Designing a minibinder against a DUF305 domain-containing protein

The target is a DUF305 domain-containing protein from an Actinomycetes bacterium.

Target sequence: MRRIAAVLLLAVFLAACGQGDDGSQEASAEPNSADVEFVQQMIPHHEQAVEMAKLVDDRTQRPQLVQLSQDIVSSQGNEIDTMTAWLEEWGEEPDAGGMDHGGGHDDMAMPGVMTEEEMEGLMALEGRTFDLAFSEMMIAHHEGAIEMAETEQDEGSLPKVKDLAERIVEAQEAEIEQMQGWLQDWR

Starting binder sequence: MKKKGIYAVIVEIKGDKISVKPYNFEDEEEMKKFLDENFSGKVEEVIIYFSYDDMKEKNEERREKR

Here is the predicted structure of the unmutated complex.
Amino acid sequence: MRRIAAVLLLAVFLAACGQGDDGSQEASAEPNSADVEFVQQMIPHHEQAVEMAKLVDDRTQRPQLVQLSQDIVSSQGNEIDTMTAWLEEWGEEPDAGGMDHGGGHDDMAMPGVMTEEEMEGLMALEGRTFDLAFSEMMIAHHEGAIEMAETEQDEGSLPKVKDLAERIVEAQEAEIEQMQGWLQDWR
Amino acid sequence: MKKKGIYAVIVEIKGDKISVKPYNFEDEEEMKKFLDENFSGKVEEVIIYFSYDDMKEKNEERREKR
């Protein structure tokens, strides 16, 4: 009568250290420098587009331009809110290295952004001249946004930021095509 | 008074391009010479102010009148 009760106490050398921080919150990937820079620069870029779009209602008689301006204010306003919330989540400042610090210097300039002089010049226009100038300037402004968004798609790491950049490219390419078509008709 | 001049916003249409650019001139004669020499496209509009600040003031007045 010999039963070796080999009690295999090979329980569970579960290192408790693997439990708290590792499993449940791994989806909270941090932004890389490209994600942060994109959001920091795109916010003021969008803010200028909204400012331009708000000029339209009492300077044009073209209902399609009024509709476009309302769409820009709404969609880019929502995107500003999203990006602002991301900066807060990341603990990043909204104006780090932005144009507001540079004034007339171009090393931090966002592509397609209008100078204060160009904005005041646009504000002085109305009617046909406004419609043409606004559309040309907004096309250039959109092309700048697309350039920034394509850089984010290439260099960014956070899927949500890259998804926003993709949507910006798609929406603004469509708006450029609209304005280019209108310029052909309005000239 | 020695700095008083013309601040002009010039709108040019050339082919498919529209240009809206500000310029400073000492006087009207200089501006007319510049227009004659420098725009190959259609000058659609010239808006004249005493200064950049005069333009900003007039833009602000327009905003207040809806």
């Amino acid at each position: 009568m010999r039963r070796i009760a080999a009690v295999l106490l090979l329980a569970v050398f579960l290192a408790a250290c693997g439990q708290g921080d590792d499993g449940s919150q791994e989806a909270s990937a941090e932004p890389n420098s490209a994600d942060v820079e994109f959001v920091q620069q795109m916010i003021p870029h969008h803010e200028q587009a909204v400012e331009m779009a708000k000029l339209v209602d009492d300077r044009t008689q073209r209902p399609q331009l009024v509709q476009l301006s309302q769409d820009i204010v709404s969609s880019q306003g929502n995107e500003i809110d999203t990006m602002t919330a991301w900066l807060e989540e990341w603990g990043e400042e909204p104006d780090a290295g932005g144009m507001d610090h540079g004034g007339g210097h171009d090393d931090m300039a966002m592509p397609g952004v209008m100078t204060e002089e160009e904005m005041e010049g646009l504000m002085a226009l109305e009617g046909r001249t406004f419609d043409l100038a606004f559309s040309e300037m907004m096309i250039a402004h959109h092309e700048g946004a697309i350039e920034m968004a394509e850089t984010e798609q290439d260099e960014g790491s956070l899927p949500k930021v890259k998804d926003l950049a993709e949507r910006i490219v798609e929406a603004q390419e469509a708006e450029i095509e609209q304005m280019q078509g209108w310029l052909q008709d309005w000239r | 008074m020695k700095k008083k001049g013309i601040y002009a916003v010039i709108v040019e249409i050339k082919g498919d391009k529209i240009s809206v650019k500000p310029y400073n001139f000492e006087d009207e004669e200089e501006m007319k010479k510049f227009l004659d020499e420098n725009f190959s496209g259609k000058v659609e509009e010239v808006i004249i102010y005493f200064s950049y600040d005069d333009m900003k003031e007039k833009n602000e007045e327009r905003r207040e009148k809806r």

Every structure and every effect on binding described here comes from computation, not from an experiment.

Asp54Glu + Met55Phe: keep or toss? Keep; predicted binding improves greatly, making this the best design so far. Binder Met55 rested against target Glu120 alone, whereas Phe55 also covers Met123 and Ala124, a nonpolar patch that plausibly suits a flat ring. Position 54 makes no lasting contact either way. Elsewhere, binder Tyr7 gains a hydrogen bond to target Glu120, and binder Lys42 no longer crowds the like-charged target Arg128. Phenylalanine is the likelier contributor, though neither edit is tested alone.

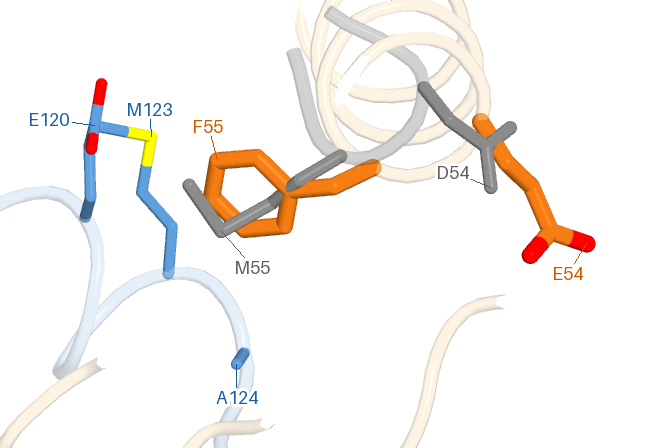
Met55Phe and Asp54Glu with target Glu120, Met123 and Ala124, showing old side chains in gray, new ones in orange and target residues in blue. Here and below, any dashes link polar atoms that lie close in one sampled model; only those that persist from model to model count as bonds in the text.

Would Glu44Ser + Arg62Phe be expected to raise or lower binding? Lower it, and sharply. Binder Glu44 forms a salt bridge with target Arg128, and binder Arg62 forms others with target Asp58 and Glu126. Neither replacement carries a charge, which may be why the candidate has no reliably modelled position on the target.

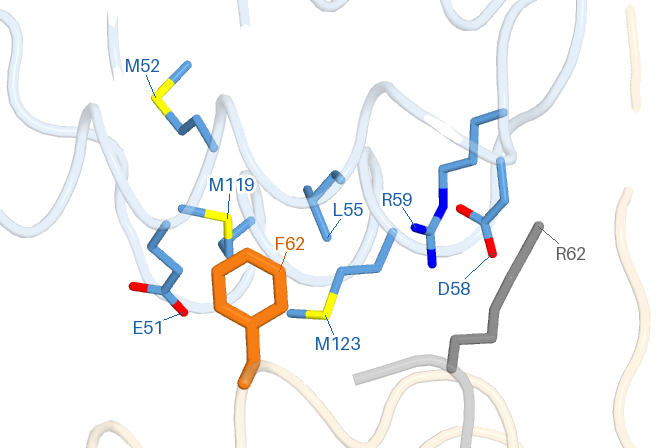
Arg62Phe with target residues including Asp58, Arg59 and Met123.

How does Ile13Lys + Ile18Pro look for binding? Very poor in the prediction, with no convincing complex. Binder Ile13 only grazes the target, but Ile18 lies against target Thr129, Leu132, Ala133 and Glu136, and its backbone hydrogen-bonds to Glu136. Proline lacks a backbone NH and fits strands badly, so it could disturb both the packing and the bond.

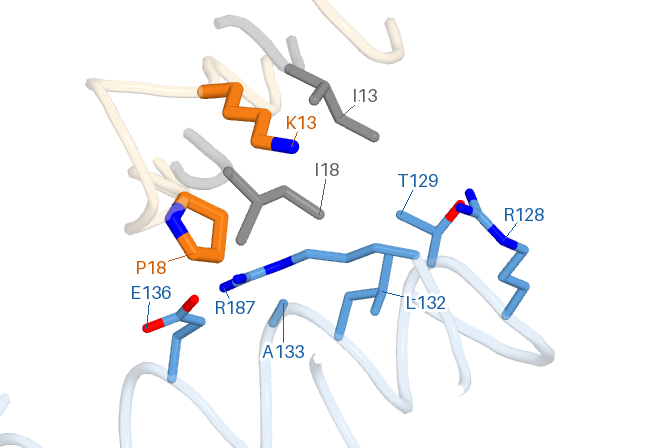
Ile18Pro and Ile13Lys near target Thr129, Leu132, Ala133 and Glu136.

Should you prioritize Tyr7Phe + Arg63Lys when choosing binders to make? Yes; predicted binding rises, and both edits carry forward. Without its hydroxyl, binder residue 7 loses the hydrogen bond to target Glu120 and merely brushes it. Position 63 has no steady contact before or after. These contacts do not explain the gain, but they suggest that the hydrogen bond is dispensable.

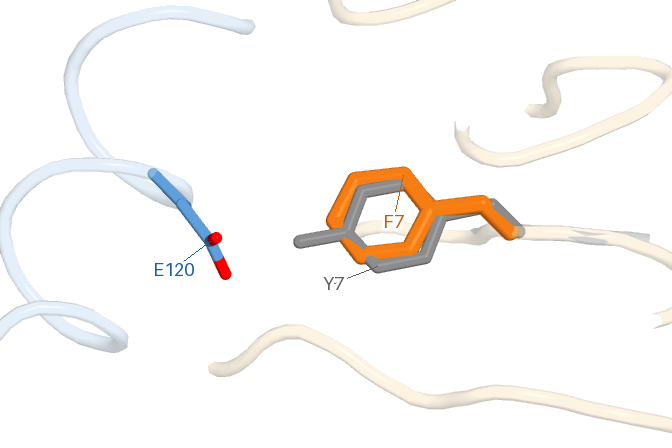
Tyr7Phe beside target Glu120.

How would you rate Asp16Lys + Tyr49Ala? Very harmful to predicted binding, leaving the binder's placement uncertain. Binder Asp16, in a loop, pairs with target Arg187, and lysine would turn that attraction into repulsion. Alanine also removes the ring that binder Tyr49 lays against target Ala124. Either change could be responsible.

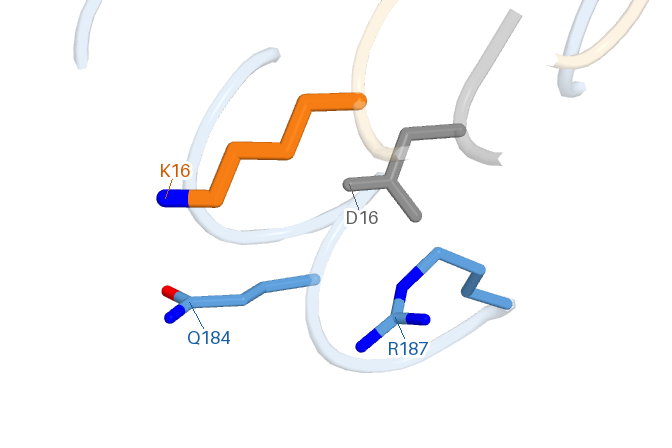
Asp16Lys near target Gln184 and Arg187.

Keep or toss Asp36Glu + Phe55Tyr? Toss; computed binding is much worse, and no dependable arrangement emerges. Binder Asp36 has no regular partner on the target, so suspicion falls on position 55. Tyrosine adds a hydroxyl to the ring covering target Glu120, Met123 and Ala124, where there may be no room or partner for it.

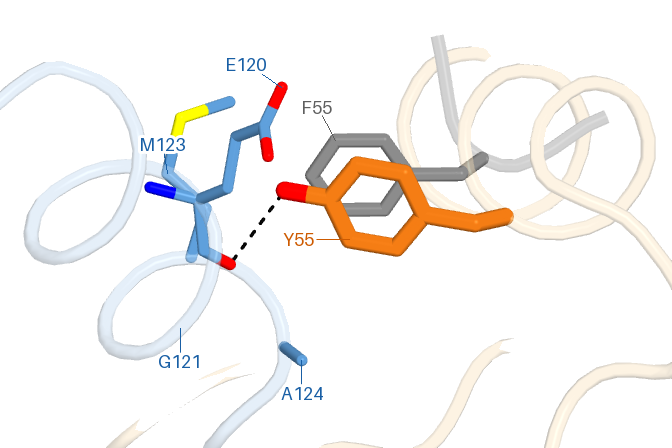
Phe55Tyr with target Glu120, Gly121, Met123 and Ala124.

Relative to the best design so far, would Lys17His + Asn59Trp raise or lower predicted binding? Lower it considerably. Binder His17 hydrogen-bonds to target Glu136, which Lys17 scarcely reached. Binder Trp59 keeps contact with target Met123 and adds Leu55, but gives up the asparagine's hydrogen bond to target Arg59. That loss, or the ring's bulk, may outweigh the new contacts.

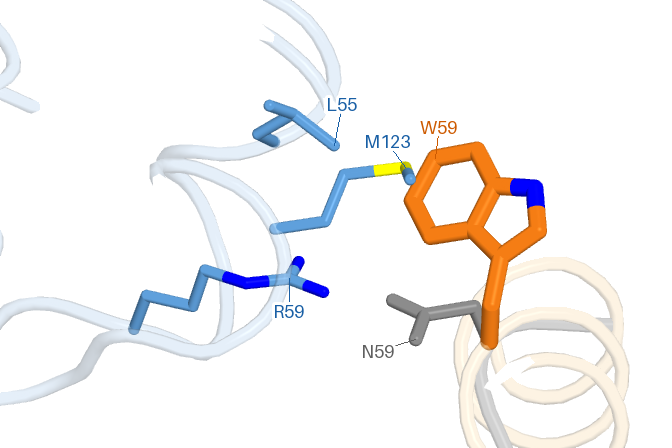
Asn59Trp among target Leu55, Arg59 and Met123.

How does Lys3Ile + Asp16Glu look? Poor; modelled binding deteriorates. Binder Glu16 preserves the salt bridge to target Arg187 and adds a backbone hydrogen bond. Isoleucine at binder position 3, however, forfeits the lysine's salt bridge to target Glu120. That is the more visible cost, although the longer acid at 16 could also play a part.

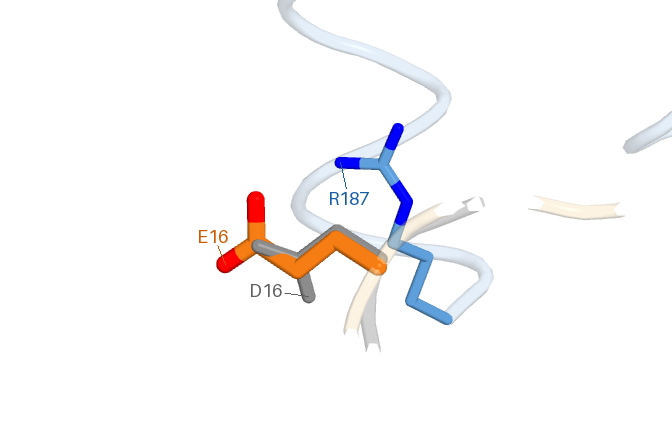
Asp16Glu beside target Arg187.

Does Val20Ile + Glu45Val + Tyr52Asn deserve priority? No; predicted binding falls steeply, and the binder finds no clear resting place. Binder Val20 fits against target Gly121 and Leu125, where an extra carbon may be too much. Valine cannot reproduce the hydrogen bond from binder Glu45 to target Thr129, and asparagine may be too short to replace binder Tyr52, which leans on and hydrogen-bonds to target Glu120.

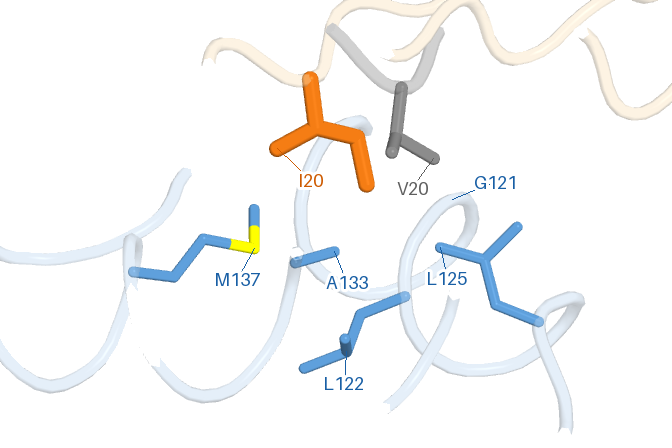
Val20Ile near target Gly121, Leu122, Leu125, Ala133 and Met137.

What rating would you give Ile13Leu + Lys17Leu + Glu44Ala? Harmful, by the prediction. Like the residues they replace, binder Leu13 only skims target Arg128 and Leu132, and binder Leu17 skims target Glu136. The clear difference is that Ala44 loses the salt bridge to target Arg128. Serine here also accompanied a decline, which suggests the acid is useful.

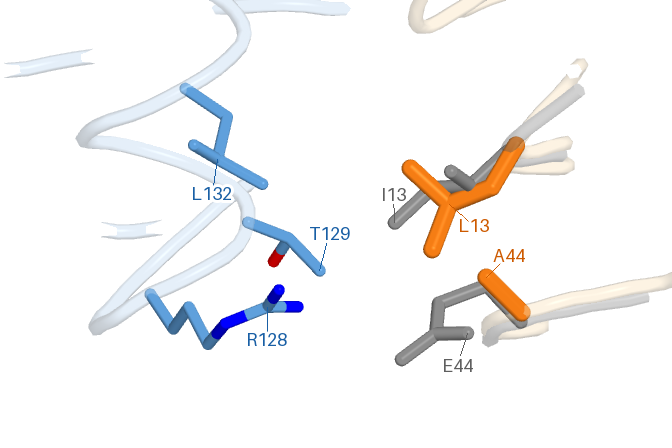
Ile13Leu and Glu44Ala with target Arg128, Thr129 and Leu132.

Is Asp16Phe + Lys17Ala + Asn59Gly one to keep or toss? Toss; expected binding drops heavily, with no trustworthy model of the complex. Phenylalanine removes the binder charge facing target Arg187, while alanine sacrifices only a glancing contact with target Glu136. Glycine leaves no side chain to meet target Arg59 and Met123, and may also loosen the binder's second helix.

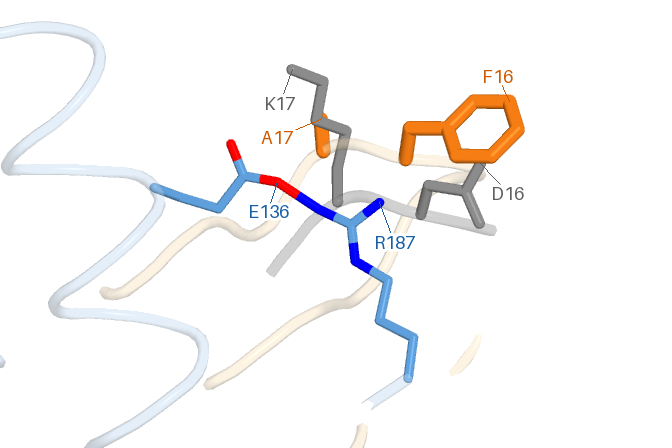
Asp16Phe and Lys17Ala near target Glu136 and Arg187.

Which way would Val20Ser + Pro22Asn be expected to move binding? Far down, with the binder's position unresolved. Binder Val20 presses on target Gly121 and Leu125, and binder Pro22 on target Glu117. Both replacements are polar, so the binder's second strand probably loses nonpolar surface that helps seat it.

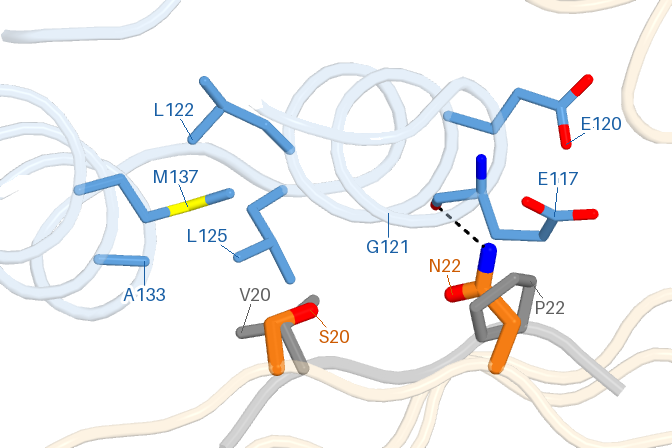
Val20Ser and Pro22Asn with target residues including Glu117, Gly121 and Leu125.

How do the prospects look for Val11Thr + Ile18Leu? Unfavorable; predicted binding weakens. Binder Val11 sits against target Thr129, while the more polar Thr11 only brushes it and Leu125. Binder Leu18 keeps the backbone hydrogen bond to target Glu136 but no longer packs against that residue. Binder Lys17 and Ile47 gain contacts, yet these apparently do not make up for the altered fit.

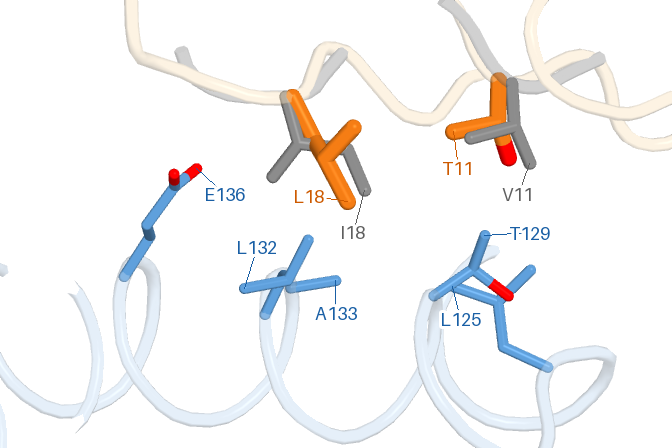
Ile18Leu and Val11Thr with target Leu125, Thr129, Leu132, Ala133 and Glu136.

Should Glu26Lys + Leu35Ile + Phe50Asp be a priority? Yes; computed binding rises, and this becomes the best design so far. None of these binder positions, two in loops and one in the first helix, touches the target consistently before or after. The contacts therefore offer no explanation, though an indirect effect on the binder's fold is possible.

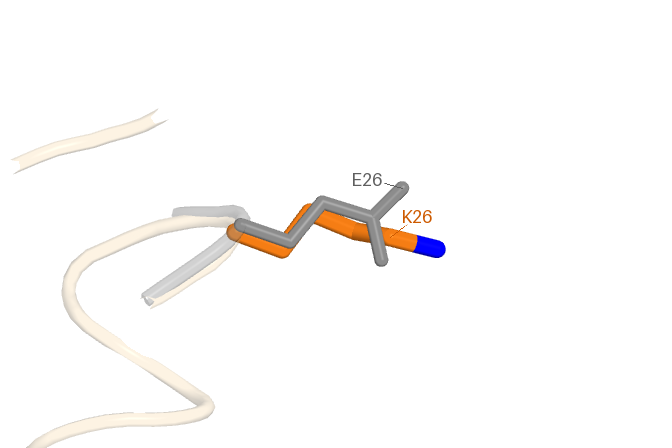
Glu26Lys, with no target residue close enough to be drawn.

How would Val20Ala + Pro22Tyr + Tyr49Trp rate? Strongly harmful, the prediction says. Binder Ala20 still meets target Gly121 and Leu125, and binder Trp49 still meets target Ala124. Binder Tyr22 adds a backbone hydrogen bond to target Glu117 and reaches Glu120. However, binder Val11 loses target Thr129, and binder Glu44 loses its salt bridge to target Arg128. The changed side-chain sizes may shift the binder away from those partners.

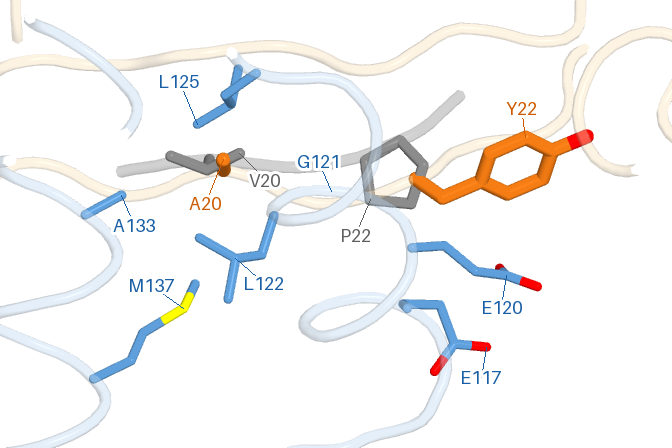
Val20Ala and Pro22Tyr with target residues including Glu117, Glu120, Gly121 and Leu125.

The best design overall carries Tyr7Phe + Glu26Lys + Leu35Ile + Phe50Asp + Asp54Glu + Met55Phe + Arg63Lys. Its interface is confidently modelled, and its predicted binding is far better than that of the starting design.

Final binder sequence: MKKKGIFAVIVEIKGDKISVKPYNFKDEEEMKKFIDENFSGKVEEVIIYDSYDEFKEKNEERKEKR

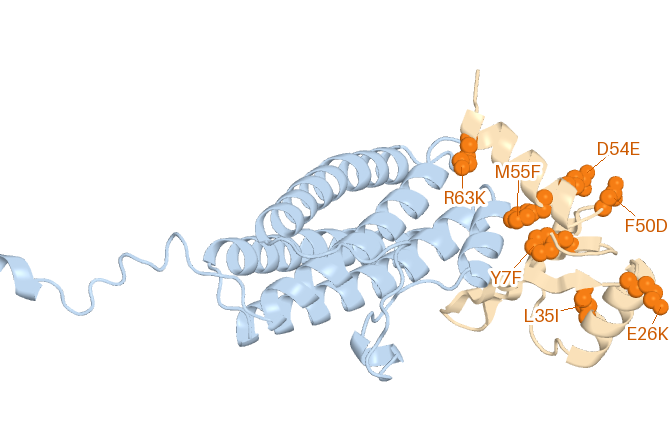
The whole final complex, with the target in pale blue, the binder in pale orange and side chains that differ from the start as orange spheres.

The predictions favor closely fitted nonpolar side chains along the target's helical surface from Glu117 to Glu136. The binder's strands supply Val9, Val11, Ile18, Val20 and Pro22, while Tyr49 and Phe55 cover target Ala124, with Phe55 also reaching Met123.

Around this core, they favor complementary polar groups: binder acids at 16 and 44 facing target Arg187 and Arg128, binder Arg62 facing target Asp58 and Glu126, and hydrogen bonds from binder Glu45, Tyr52 and Asn59 to target Thr129, Glu120 and Arg59, respectively.

Because every candidate combines edits, lessons about single positions remain inferences. Still, the predictions argue against removing those charge pairs, resizing Val20, putting proline or polar residues into the strands' nonpolar face, adding a hydroxyl to Phe55, or assuming that a bigger ring with more contacts will improve predicted binding.